The surface this binder covered, on nicotinate-nucleotide adenylyltransferase from Aeromonadaceae, combined loops rich in aromatic side chains with short helical stretches bearing charged and polar ones.

The target's sequence was: MSRIAVMGSAFNPPSLGHKDVVEQALTQCDQVWLVPAFRHAWGKNMAPYEYRCQMVKLFTQDLADPRVSMHAIEHKIATDKPVYSFDLLEALQAQLRPEDQLFLVIGPDNAAAFDKFYRADDIRHRWQLLVVKERVSVRSTKIRAALQHHKPVSAMTTPGVAAFLATHPMYGEASS

The starting design, a 67-residue minibinder, was: QKPKILIIEIEVEDDDLSLEDALEDIAEFHRGNEIHKIDLGKVVIVIVILPDGDIVIYIINKRKKKQ

This is the structural model for those sequences.
């Protein structure tokens, strides 16, 4: 029986804030599954899904923890409809044994209001929430702002991700 | 008959990155939903329309970073 944290995020790009959330999840779970979001409501600043998946792969390699892995499944769910937390959890559970437990990683504000969200009762019946808090205030927005101002990002993400960002401009870094 | 409305209040620092962070958190959690943003200056309203027609309204209050 495994306790598996599901961390859905744009990873646009992965950051030290994401790393801290992984560390919080590992205090309560045996594994952390990183699930790159396929779509985003305001997707104007989003790198292509394939680039984000490659950055998550580099991010997991840098963490060097076999308990952490990428599960890029949303593109298979979202071919012609939105991906909601219930749909994601159901697709992931289908890959597991019935005795394995999924924990949906969620922030405190959304956790407090969770019972009003789509199929919340079904989710609470079958799965659990893992509430995390921000301990490391380094987010993707800070990295993108730094790239746009041609500032280094090595203190904000992992080495492989920083190297990838340095060689693949994707966030509007153009200036000559 | 009438949609249920949930109101969530959030406080952020009054700077561009703090607001952008809050907006990205909402967008990541509600990805796939119809979302509307109304910028009133010191307050930003985000309206999320759920699949069943229910509505989540985020009221994002900007506070001063210093005293």
């Amino acid at each position: 029986m495994s306790r598996i944290a599901v961390m859905g995020s744009a990873f646009n790009p992965p950051s030290l804030g994401h790393k801290d959330v992984v560390e919080q999840a590992l205090t309560q779970c045996d594994q952390v599954w990183l699930v790159p979001a396929f779509r985003h409501a305001w997707g104007k600043n989003m790198a292509p899904y394939e680039y984000r998946c490659q950055m998550v792969k580099l991010f997991t390699q840098d963490l060097a923890d076999p308990r952490v892995s990428m599960h890029a499944i949303e593109h298979k769910i979202a071919t012609d409809k939105p991906v909601y937390s219930f749909d994601l959890l159901e697709a992931l559970q289908a890959q597991l044994r019935p005795e394995d437990q999924l924990f949906l990683v969620i922030g405190p504000d959304n956790a407090a209001a969770f019972d009003k969200f789509y199929r919340a009762d079904d989710i609470r019946h079958r799965w659990q929430l893992l509430v995390v808090k921000e301990r490391v205030s380094v987010r993707s927005t800070k990295i993108r702002a730094a790239l746009q101002h041609h500032k280094p990002v090595s203190a904000m993400t992992t080495p492989g991700v920083a190297a990838f960002l340095a060689t693949h401009p994707m966030y509007g870094e153009a200036s000559s | 008959q009438k949609p249920k409305i949930l109101i969530i209040e959030i406080e952020v620092e009054d700077d561009d990155l703090s607001l952008e962070d809050a907006l990205e958190d909402i967008a990541e959690f509600h990805r796939g939903n119809e979302i509307h943003k109304i910028d009133l200056g010191k307050v930003v309203i985000v309206i999320v329309i759920l699949p069943d027609g229910d509505i989540v309204i985020y009221i994002i209050n900007k506070r001063k970073k210093k005293q």

Every structure and every effect on binding here was computed, and none was measured. Each trial made a few swaps in the best binder so far, the parent.

The first trial combined E24D and L50Q. The binder's helical E24 had rested on the target's T141 and formed a salt bridge with R144, while L50, on a strand, only grazed the target's K116, F117 and Y118. The variant was predicted to bind better and became the parent. D24 kept the salt bridge, and Q50 lay against Y118 and hydrogen-bonded to its backbone. An amide can make that bond where a leucine side chain cannot, which may explain the gain.

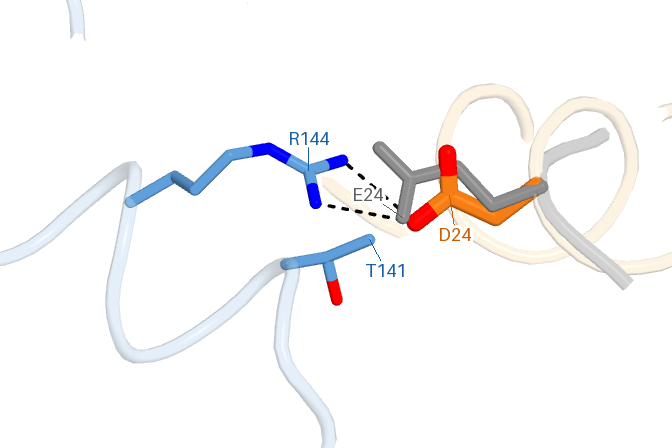
E24D beside the target's T141 and R144, with the old side chain gray, the new one orange and target residues blue. Each close-up shows one of several predicted models, with close polar atoms joined by dashes; some don't hold up in repeat predictions, and the text doesn't count them.

Next came L17I and R31E. The binder's helical L17 had brushed the target's T141, K142 and A145, and its loop residue R31 had touched A37 and paired with E74. The design ranked about the same, so the parent stayed. I17 settled on A145, while E31 bonded to the backbone of the target's F38 but sat near the like-charged E74. Either these changes offset each other or the salt bridge mattered little.

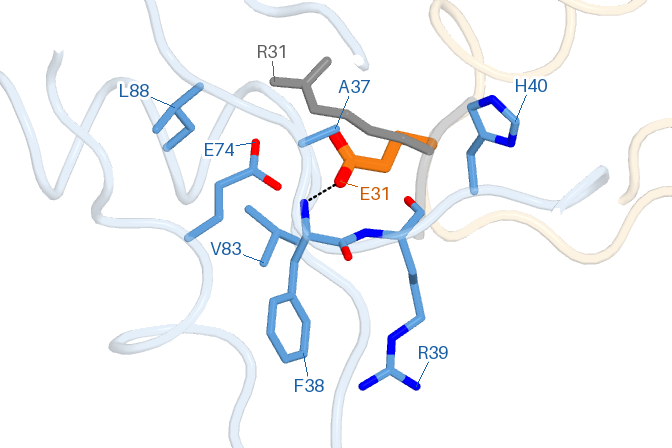
R31E near the target's A37, F38 and E74.

The third trial tested E20Q and A27G in the helix, where E20 had contacted the target's T141 and R144, and A27 its W42. Predicted binding was essentially unchanged, and neither swap was kept. Q20 gave up the salt bridge to R144, while G27 made a backbone hydrogen bond with the target's A41, perhaps in compensation.

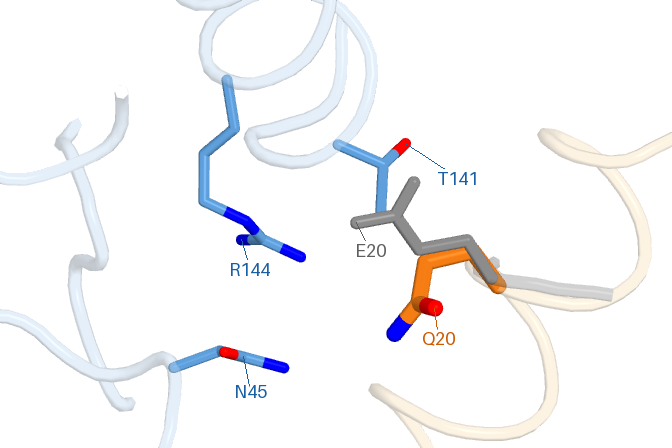
E20Q with the target's T141 and R144.

Then came F29V and R31P. The binder's helical F29 had lain among the target's I106, N110, F114 and F117, with R31 still paired to E74. This design was expected to be a much stronger binder and became the parent. V29 sat against the target's K116 and F117, P31 met P82 and Y84, and the binder's I8 and H30 also reached K116. A smaller side chain and a rigid proline probably seated the helix end better against these aromatics, though their separate contributions were unknown.

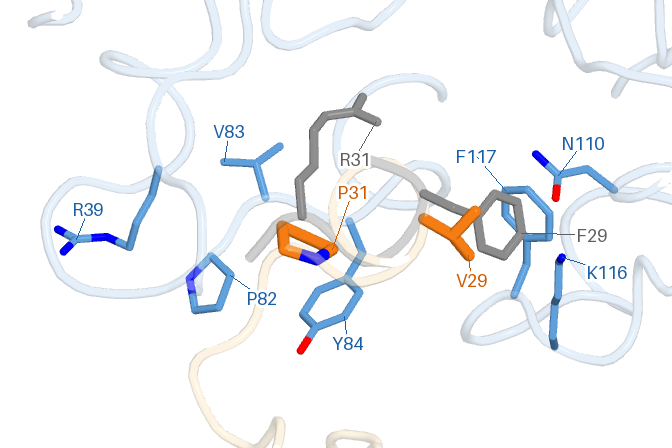
R31P and F29V among the target's P82, Y84, K116 and F117.

The fifth trial introduced I26W and P31W. The binder's helical I26 had leaned on the target's W42, and P31 on P82 and Y84. The variant ranked far lower and was dropped. It had no reliable pose, so there were no contacts to interpret, although two bulky indoles may simply have been too much to accommodate.

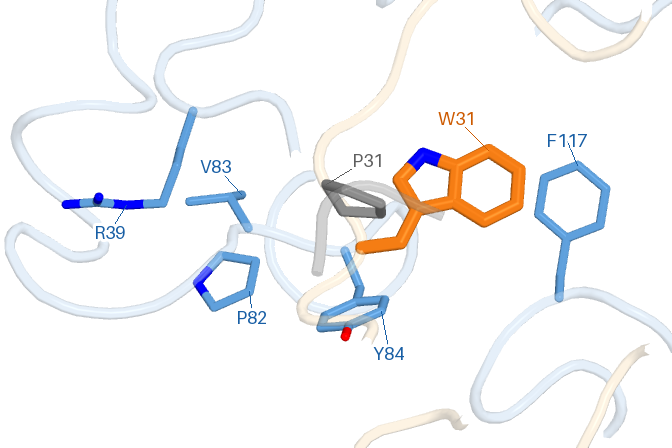
P31W laid onto the parent's pose, near the target's P82 and Y84.

A27G returned, this time with E34P. The binder's A27 had touched the target's W42, while E34, in a loop, had no lasting contact. The pair was predicted to diminish binding sharply and was discarded. Again no trustworthy pose emerged. Glycine can loosen a helix, but an earlier parent had tolerated it alongside E20Q, so the cause remained unclear.

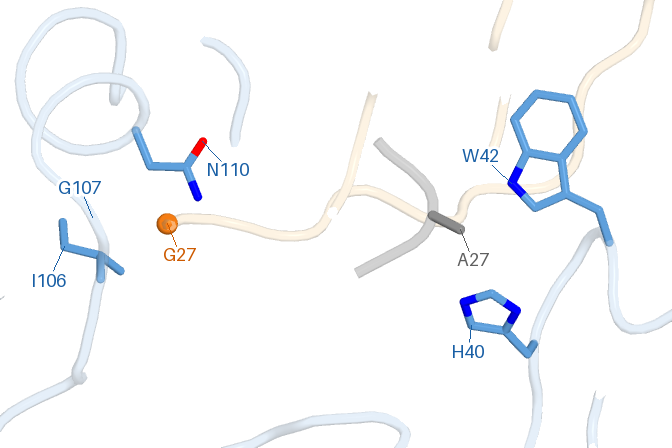
A27G laid onto the parent's pose, beside the target's H40 and W42.

The seventh trial made D21Y and E28N in the helix. D21 had lain against the target's R139 and hydrogen-bonded to T141, and E28 had bonded to S9 and the backbone of A10. The design underperformed badly in silico, and the parent stood. The pose shifted, with Y21 now at the target's V132 and E134, and N28 at G8. Replacing both acids plausibly removed polar contacts that had held the helix in position.

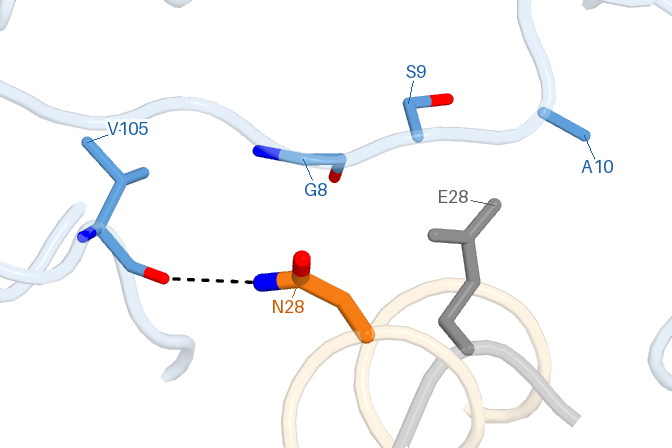
E28N near the target's G8, S9 and A10.

The following trial brought together I10R on the first strand, S18A in the helix and E34P in the loop. None of the old residues had touched the target consistently. This variant was predicted to bind better, and all three swaps were carried forward. R10 hydrogen-bonded to the target's N110 and the backbone of D109, while the binder's I8 gained A113 and F117, and its E28 lost contacts at S9 and A10. Arginine's reach and hydrogen-bond donors offered the likeliest explanation, since A18 and P34 made no steady contact, although either could have helped the fold.

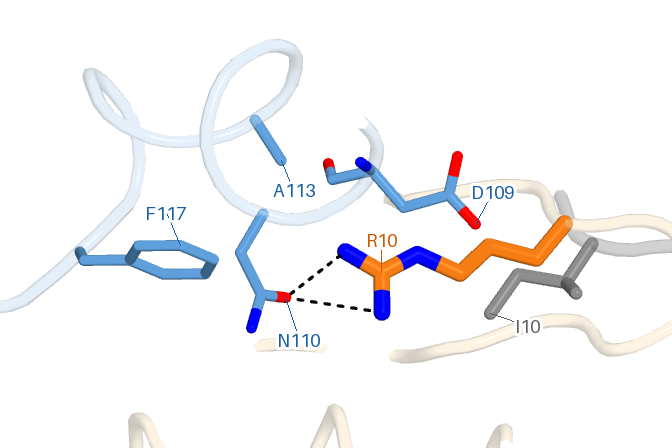
I10R beside the target's D109 and N110.

The ninth trial applied V29F and P31R, restoring the starting residues. The binder's V29 had been touching the target's N110 and F117, and P31 its P82 and Y84. The result was expected to be a much weaker binder and was set aside. F29 and R31 recovered contacts with the target's I106 and E74, respectively, but the binder's R10 lost its bond to the D109 backbone, and D21 its salt bridge to R139. The larger pair apparently made local contacts at the expense of the wider fit.

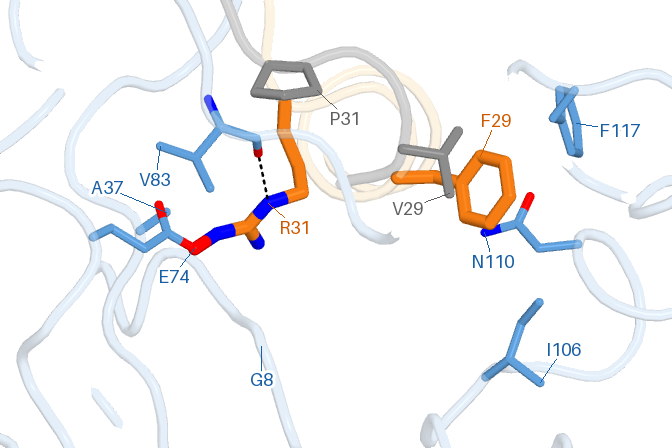
P31R and V29F with the target's E74, I106, N110 and F117.

Next were L17F and I35Y. The binder's L17 had rested on the target's T141, and I35, on the second strand, on A41 and W42. The variant ranked far lower and was not kept. F17 moved to K142 and A145, Y35 held only W42, and the binder's I8 and H30 both lost the target's F117. The added rings may have nudged the binder out of its seat.

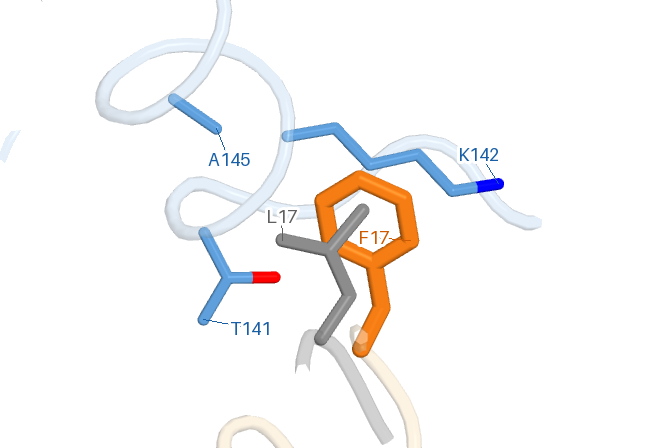
L17F near the target's T141, K142 and A145.

The eleventh trial paired R10M with D52E. The binder's R10 had bonded to the target's D109 and N110, and its loop residue D52 had lain on Y118. These swaps were predicted to diminish binding, so the parent remained. M10 found no steady partner, and E52 scarcely reached Y118. Methionine is long but lacks arginine's donors, which could account for part of the decline.

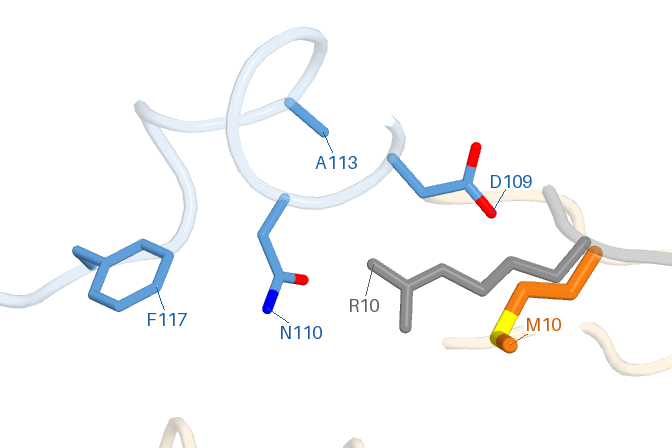
R10M beside the target's D109 and N110.

R10K, E20S and P51V followed. Besides R10's bonds to the target's D109 and N110, these involved E20's contact with T141 and the loop residue P51's contacts with Y84 and Y118. The design was predicted to bind far worse and was dropped. Without a dependable pose, the loss could not be traced to any one swap.

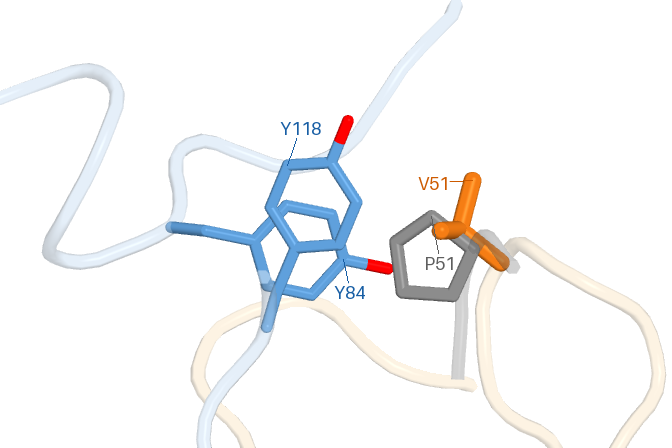
P51V with the target's Y84 and Y118.

The thirteenth trial made I7F, V29G and P51I. The backbone of the binder's I7, on the first strand, had bonded to the target's K116, while V29 touched N110 and F117, and P51 touched Y84 and Y118. It underperformed by a wide margin in silico, leaving the parent in place. F7 lost steady contact and G29 hardly met its neighbours, although I51 retained both tyrosines. Position 29 may need some side chain to fill the space, with glycine supplying too little.

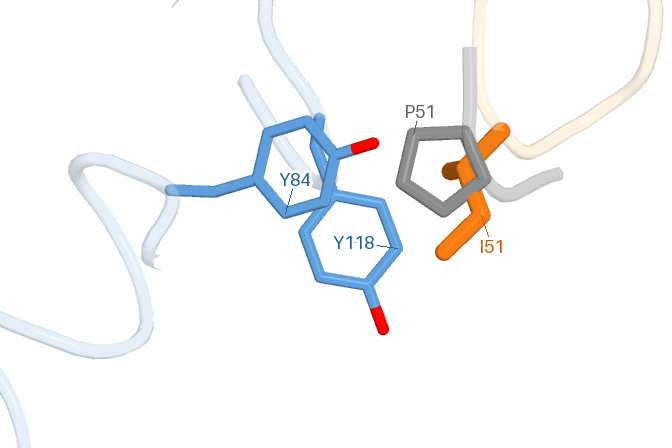
P51I with the target's Y84 and Y118.

Then R10K was combined with D21N. The binder's R10 had engaged the target's D109 and N110, and D21 had a salt bridge to R139 and a hydrogen bond to T141. The variant ranked lower and was not adopted. K10 only skimmed D109, and N21 kept the T141 bond but lost the salt bridge. Both swaps looked conservative, yet each removed something potentially useful: the guanidinium group in one case and the negative charge in the other.

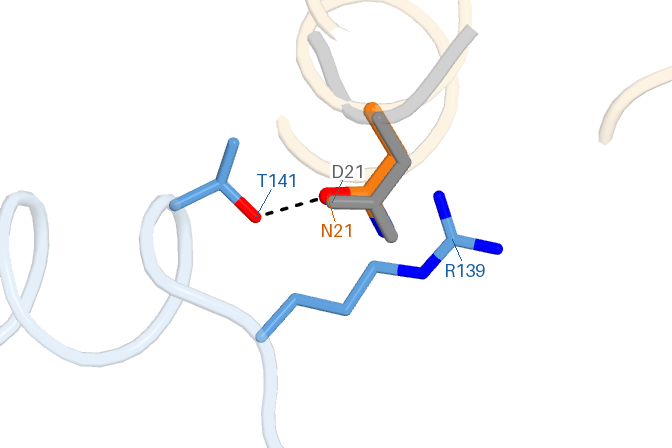
D21N beside the target's R139 and T141.

The fifteenth trial tried D21V and P51Y, where the binder's D21 had engaged the target's R139 and T141, and P51 its Y84 and Y118. This was expected to be a far weaker binder and was discarded. No convincing pose was found. Valine could supply neither the acid's charge nor its side-chain hydrogen bonds, and tyrosine may have disturbed the loop.

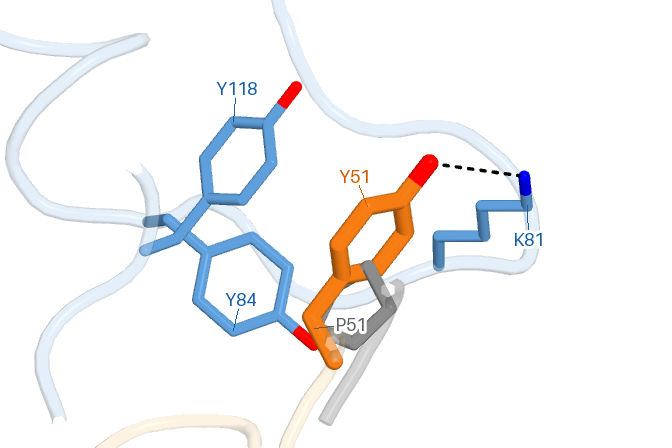
P51Y near the target's Y84 and Y118.

The best design overall came from the eighth trial. It carried I10R, S18A, E24D, F29V, R31P, E34P and L50Q, and ranked far higher than the start, with a confidently predicted interface.

Its sequence was: QKPKILIIEREVEDDDLALEDALDDIAEVHPGNPIHKIDLGKVVIVIVIQPDGDIVIYIINKRKKKQ

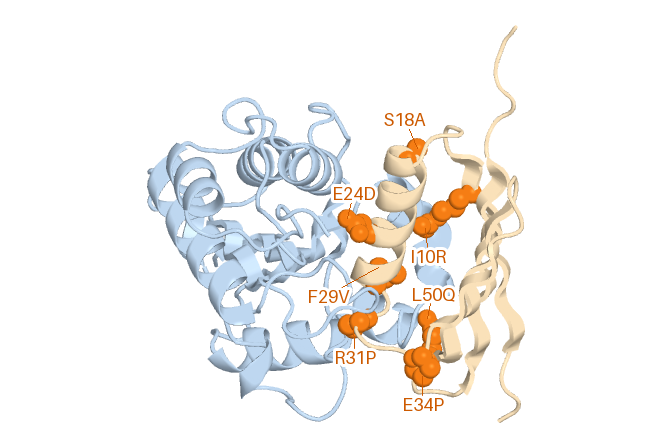
The final complex, with the target pale blue, the binder pale orange and side chains that differ from the start as orange spheres.

So what did this target want? The predictions favored compact side chains against its aromatics: valine at binder position 29 on F117, and prolines at 31 and 51 on Y84. The binder's L23, A27, I35 and V46 surrounded the target's W42, and I8 covered A113, K116 and F117. Around that packing, the favored polar groups were arginine at 10 for the target's D109 and N110, aspartate at 21 for R139 and T141, an acid at 24 for R144, and glutamine at 50 for the backbone at Y118.

The predictions disfavored designs that put new aromatic bulk at binder positions 17, 26, 31, 35 or 51, placed phenylalanine or glycine at 29, or replaced R10 or D21. Because swaps always came in groups, these preferences were inferred from combinations, and none was established for a single residue.